User: The target is a TIGR02444 family protein from Pseudomonas: MNELQQVEAGVMLRRFAEGVYEQPGVEPLLLDLQDNHGCDVLLLLYACWLGQRREAASFSRWEAIVDWHWPWQAQVVTPLRTARRFLKGREDSADLYVKVKGCELEAELLQLERLASHDRGEALDIRRDDSVEEQLAACCDAQGIELSAALRGRLDRLAVLAAPL
The starting design is an 89-residue minibinder: MSEETEALKRELKRLQNSFQRNSESGALSEVLEQALDLLAEIDRADIPEEDRRVLRRQAKFLIGVTIPNIIAVDPSRREELERIGEAVA

In silico complex, binder last:
């Protein structure tokens, strides 16, 4: 894939993510998955995107994605999120809160665009009846997250809300 | 990949998740302590040197990001934690 096609893939993934966030119920569900289940929301959105495109990623491919993403999450996203949460609701720093929130969002969107370029392999068909659900489960496994019944129910809900766009 | 490598890898990911979930100094201190124990376990494990090199780098990275996060919420530990970070580096 040439450089122009990789840039276009990044834009398409970003637009997909924006479309999913606009679906009623998705943002609260993603926050619940992040806050109560430890899921990386950007990786969940990528799993939805792969599943809807009928592309499969093996467990080892997911492990490589998670390992590649971790330094950015730990060094850029997490510190910004911590700062934003500390600033939230403090009227004397409301303008700073907005700026830090914007930086956090940009850091996430930049990484999402990079992910589309980083993880370019051959498209492989997967089984239609569980394609998004299967990728969501593999994504969580690669993050080291145990799939409780509660988590599976929320991932199934996400798969429904993200499809079709 | 050996069973021992996979077990160390699972423990590393568990600690990474704990780091991501926690911003309180007590919980982050537990992550740091367990990451230091994990680094020592990686060093003594009977695993391929290539696997050891990767796991050691990842464990040191986790220690290196955890320390500043503890200091941010408990500055009284700065001197102690900076010494630990230098010893690991």
């Amino acid at each position: 894939m040439n450089e122009l096609q990789q840039v276009e893939a990044g834009v398409m993934l970003r637009r997909f993510a924006e479309g999913v966030y606009e679906q009623p119920g998705v943002e609260p569900l993603l926050l619940d998955l992040q806050d109560n289940h430890g899921c990386d929301v950007l990786l969940l959105l990528y799993a939805c995107w792969l599943g809807q495109r009928r592309e499969a990623a093996s467990f080892s491919r997911w492990e490589a994605i998670v390992d590649w993403h971790w330094p950015w999450q730990a060094q850029v996203v997490t510190p910004l999120r911590t700062a934003r949460r500390f600033l939230k609701g403090r009227e004397d720093s409301a303008d700073l809160y907005v700026k830090v929130k914007g930086c956090e969002l940009e850091a996430e969107l930049l990484q999402l665009e990079r992910l589309a370029s980083h993880d370019r392999g051959e498209a492989l068909d997967i089984r239609r009846d569980d394609s998004v659900e299967e990728q969501l489960a593999a994504c969580c496994d690669a993050q080291g997250i145990e799939l409780s019944a509660a988590l599976r129910g929320r991932l199934d809900r996400l798969a429904v809300l993200a499809a079709p766009l | 990949m050996s069973e021992e490598t996979e077990a160390l890898k699972r423990e590393l990911k568990r600690l990474q998740n704990s780091f991501q979930r926690n911003s309180e100094s007590g919980a982050l201190s537990e992550v740091l302590e367990q990451a230091l124990d994990l680094l020592a376990e990686i060093d003594r494990a009977d695993i391929p040197e290539e696997d050891r090199r990767v796991l050691r780098r990842q464990a040191k990275f986790l220690i290196g990001v955890t320390i500043p996060n503890i200091i941010a919420v408990d500055p009284s530990r700065r001197e102690e934690l900076e010494r630990i970070g230098e010893a690991v580096a």
Where do they meet?

Expert: Binder helices 1 and 3 lie against a mostly helical site around target W70 and A74. Helix 1 also reaches the target's acidic E63 and its backbone at H37 and Q143. All structures and outcomes here are computed predictions, not measurements. Each round compares swaps in the binder with the best design so far, called the reference.

User: What does N22A do? N22 is in a loop, with no steady target contact.

Expert: Predicted affinity falls, and the binder's placement becomes uncertain. The contacts don't explain why.

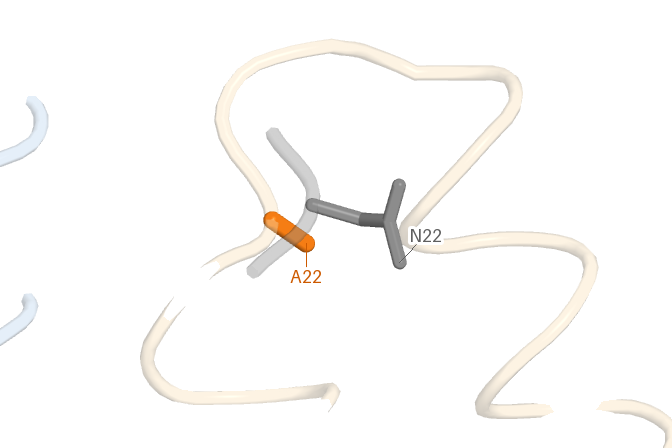
N22A, with the old side chain gray and the new one orange; target residues, blue in close-ups, are too distant to appear. These views use one predicted model apiece and draw its polar contacts as dashes; the description keeps to bonds found in a majority of the models.

User: What about K9R, F19Y and Q20R in helix 1? K9 forms a salt bridge with target E63, F19 rests against target W70, A74 and T78, and Q20 against W70 and Q73.

Expert: Predicted affinity rises, making this the reference. R9 bridges target E63 and D67. Y19 keeps the ring's packing and adds a hydrogen bond to the target's A74 backbone, while R20 bonds to target Q73 and the G38 backbone. Binder S23 and L62 also meet target T82 and W70, respectively. The added polar links probably help, though no swap can be credited alone.

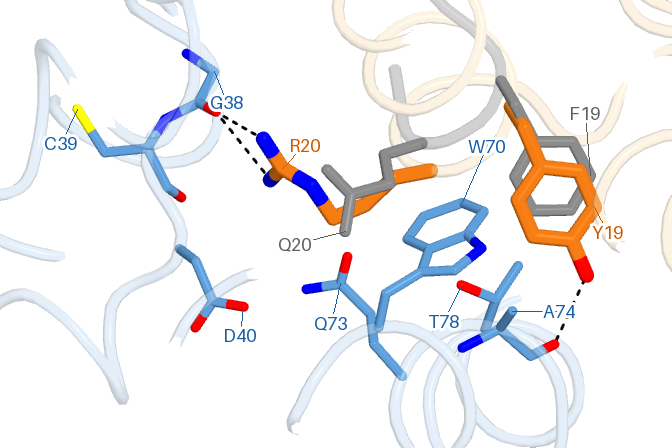
Q20R and F19Y beside target G38, W70, Q73 and A74.

User: And R9K, K13Y and Q16R? R9 pairs with target E63 and D67, K13 with D67, and Q16 lies against target W70.

Expert: Predicted affinity falls. No reliable binding arrangement emerges, perhaps because the salt bridges weaken or arginine fits poorly beside W70.

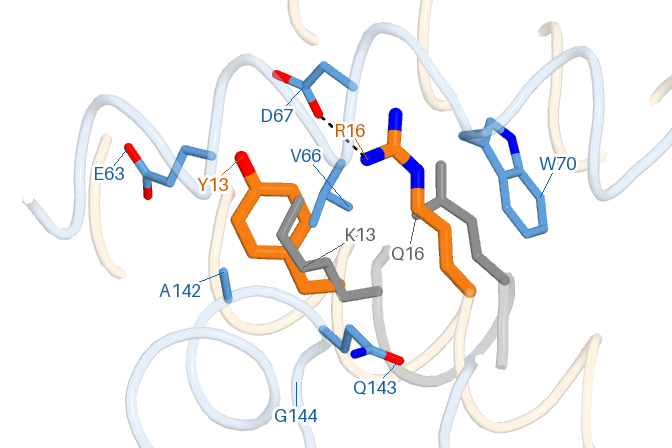
K13Y and Q16R near target D67, W70 and Q143.

User: How about R20Y with R21M? Both arginines touch target G38, and R20 also bonds to target Q73.

Expert: The pair lowers predicted affinity and leaves the docking unclear. Losing R20's hydrogen bonds is one possible cause.

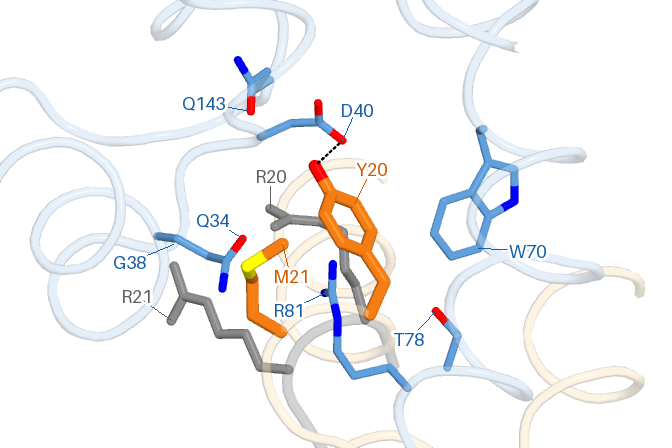
R20Y and R21M near target Q34, G38 and D40.

User: What if Q16G removes the side chain lying against target W70?

Expert: Predicted affinity falls sharply, with no dependable pose. Glycine likely leaves the tryptophan less covered, and may also loosen helix 1.

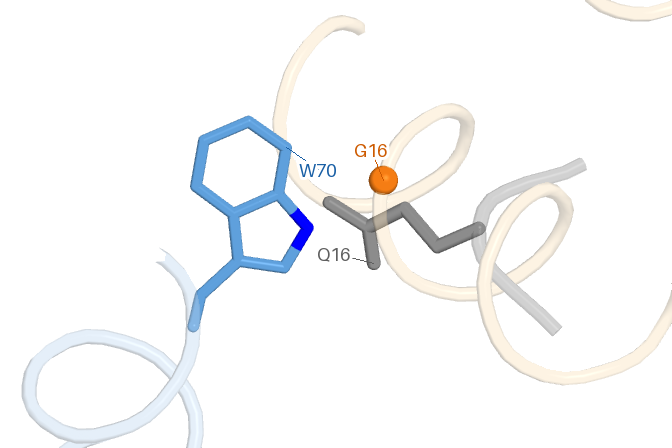
Q16G beside target W70.

User: And R20D, replacing the arginine bonded to target G38 and Q73?

Expert: There is a fall in predicted affinity, and the binder cannot be placed reliably. Aspartate is short and cannot donate a hydrogen bond to a backbone carbonyl, which may explain it.

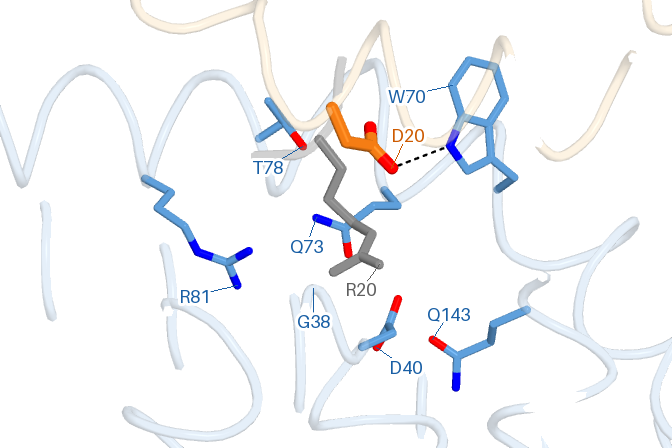
R20D near target G38, D40 and Q73.

User: What does K13L do? K13 has a salt bridge to target D67.

Expert: It raises predicted affinity and joins the reference. L13 nestles against target Q143, and binder R9 adds packing against target E63. Leucine's nonpolar surface and taste for helices may outweigh the lost bridge, especially as R9 already pairs with D67.

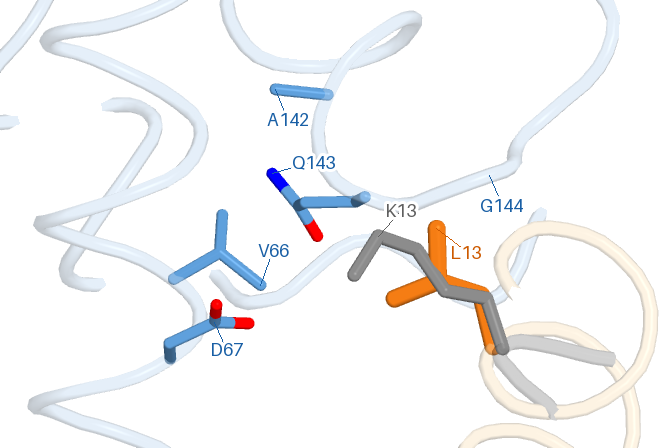
K13L among target V66, D67 and Q143.

User: What about Q16F with R20I? Q16 touches target W70, while R20 contacts target G38 and Q73.

Expert: Predicted affinity falls steeply, and the complex is poorly defined. Isoleucine cannot supply arginine's side-chain hydrogen bond, and phenylalanine might crowd W70.

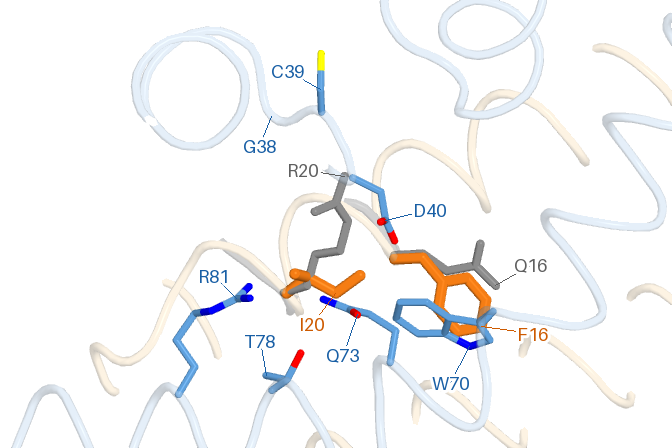
R20I and Q16F, overlaid on the earlier pose, near target G38, W70 and Q73.

User: And L13M, N17Q and Y19F? L13 touches target Q143, N17 bonds to its backbone, and Y19 sits against target W70, A74 and T78, bonding to A74.

Expert: A large fall in predicted affinity follows, without a trustworthy pose. Losing the tyrosine hydroxyl could contribute, as could the longer amide at binder position 17.

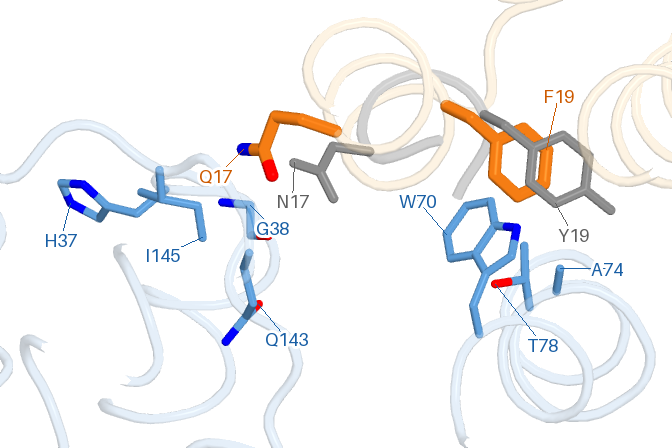
Y19F and N17Q near target W70, A74 and Q143.

User: How do R20L, S23D and F61M fare? R20 contacts target G38 and Q73, loop residue S23 touches target T82, and F61 in helix 3 covers target W70, P71 and Q75.

Expert: Predicted affinity falls a long way. L20 retains only Q73, M61 only W70, and D23 has no lasting contact. Binder V65 gains target Q75, but binder Y19 and R21 lose target T78 and G38, respectively. The interface seems to thin in several places at once.

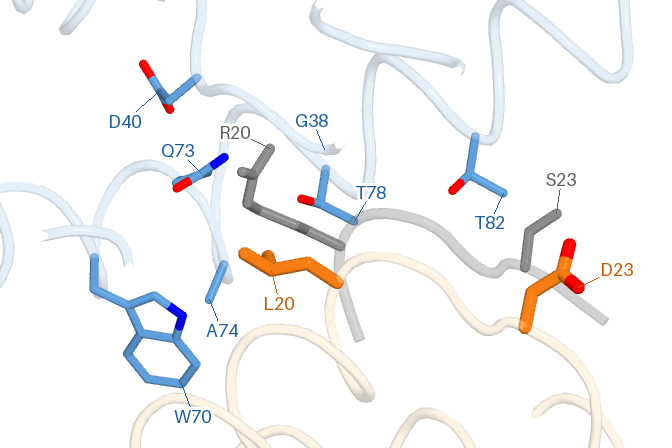
R20L and S23D near target G38, Q73 and T82.

User: What about N17R? N17 hydrogen-bonds to the backbone of target Q143.

Expert: Predicted affinity rises, and the swap is kept. R17 bonds to the backbone of target Q143 and G144 while lying against G38 and I145. Binder R10 also meets G144. Arginine's reach probably lets it engage both target loops.

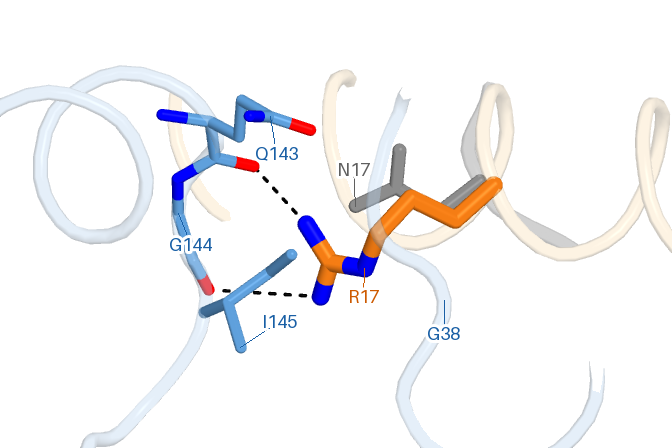
N17R with target G38, Q143, G144 and I145.

User: And R21N with N69L? R21 bonds to the target's D35 backbone and touches G38; N69, in helix 3, has no steady partner.

Expert: Together they raise predicted affinity, and both enter the reference. N21 bonds to the backbone of target Q34 and, through its own backbone, to target R85. L69 packs against target T82. Binder R20's backbone now bonds to target R81, binder S23 bonds to R85, and binder F61 reaches target A74. Binder R9 loses its packing against target E63, and binder Q58 its bond to target D67. Closer seating along the target's R81 to R85 stretch may explain the gain, but neither swap is isolated.

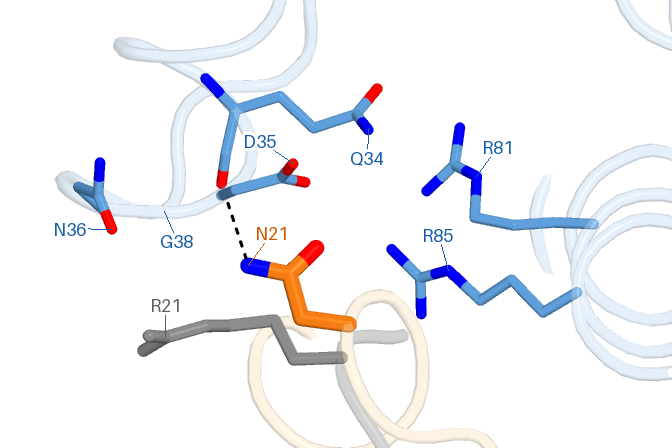
R21N near target Q34, D35, R81 and R85.

User: What does R57E do? R57 is in helix 3, without a steady target contact.

Expert: Predicted affinity falls. E57 has no partner either, yet binder S23 loses its packing against target T82 and its bond to R85, suggesting an indirect effect.

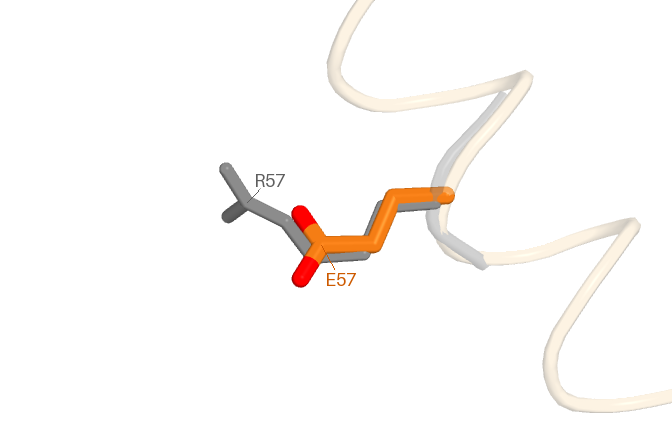
R57E, with no target residue near enough to draw.

User: And R17N? R17 spans target G38 and Q143 through I145.

Expert: This reversal lowers predicted affinity. N17 keeps only the Q143 backbone bond, and binder N21 trades its bond to target Q34 for contact with G38. That supports the idea that reach matters here.

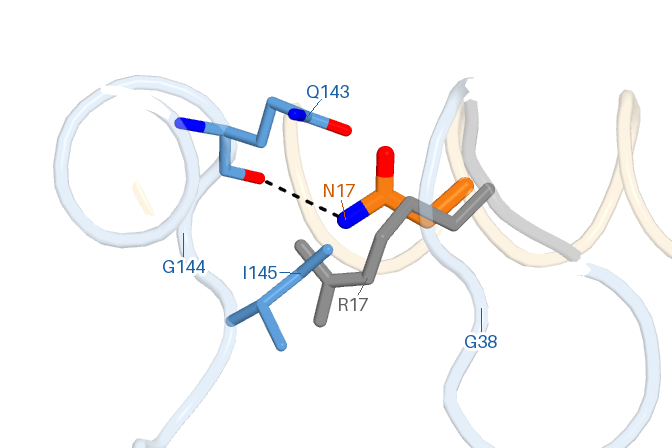
R17N beside target G38, Q143, G144 and I145.

User: What about L13F, R17K and R20E? L13 touches target Q143, R17 spans the two loops, and R20 contacts target G38, D40, Q73 and R81.

Expert: Predicted affinity falls heavily, leaving no credible placement. Glutamate may be repelled by D40, despite the positive R81 nearby, and lysine may not reproduce R17's bonds.

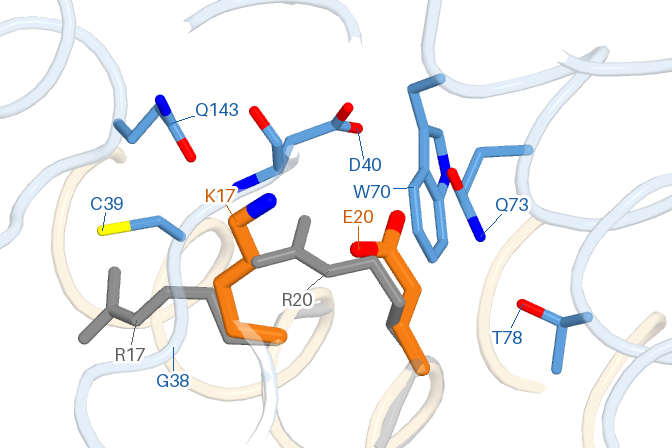
R20E and R17K, overlaid on the earlier pose, near target G38, D40 and Q143.

User: And Q58N in helix 3? Q58 only grazes target D67.

Expert: Predicted affinity holds about level, so the reference keeps Q58. N58 makes no steady contact, and this position seems to contribute little.

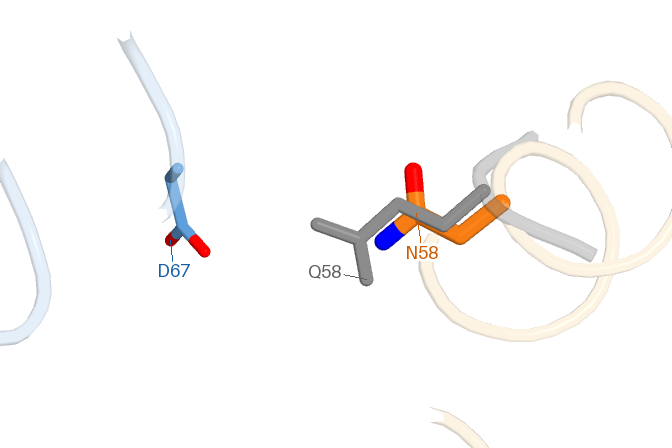
Q58N near target D67.

User: How about R10N with R17E? R10 forms a salt bridge with target D141, and R17 holds the target's G38 and G144 loops.

Expert: Predicted affinity falls sharply. The binder adopts a different pose, where neither new residue keeps a target contact. Losing positive charge and backbone bonds near an acidic residue is a likely cause.

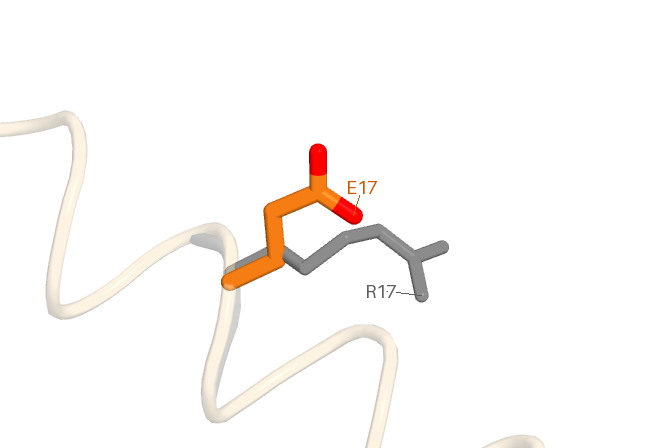
R17E, with the old binder overlaid on the new pose and no target residue close enough to draw.

User: Which design is best overall?

Expert: The one carrying K9R, K13L, N17R, F19Y, Q20R, R21N and N69L. Its predicted affinity is far above the starting design's, and its interface is confidently modelled.
Its sequence is: MSEETEALRRELLRLQRSYRNNSESGALSEVLEQALDLLAEIDRADIPEEDRRVLRRQAKFLIGVTIPLIIAVDPSRREELERIGEAVA

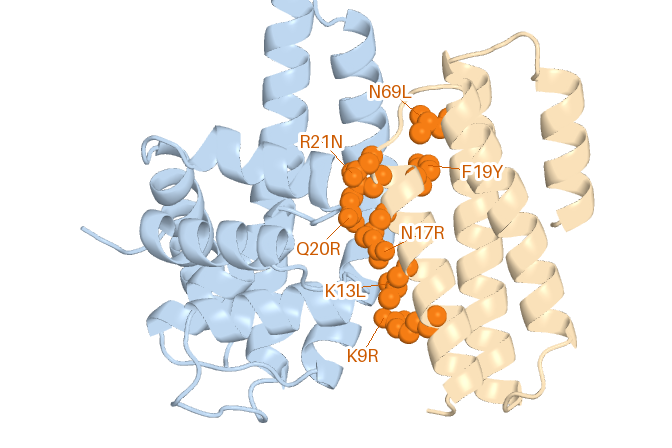
The final complex, with the target pale blue, the binder pale orange and the changed side chains as orange spheres.

User: What does this target want from a binder?

Expert: The predictions favor a packed centre ringed by polar links. Binder Q16, Y19, F61, L62 and V65 cover the patch around target W70 and A74, mostly with aromatic or aliphatic side chains. Binder R9 and R10 pair with target acids, while R17 and R20 reach loop backbone. Leucines at binder positions 13 and 69 add packing, and the small, polar N21 and S23 engage target R85. Single swaps support L13, Q16, R17 and R20 over the alternatives tried alone; the rest lean on grouped swaps or modelled contacts.

The predictions disfavor glycine at binder position 16, a shorter side chain at 17, and giving up R20, since every variant that does so fares worse. They also discourage N22A and R57E, so even residues without steady target contacts need care.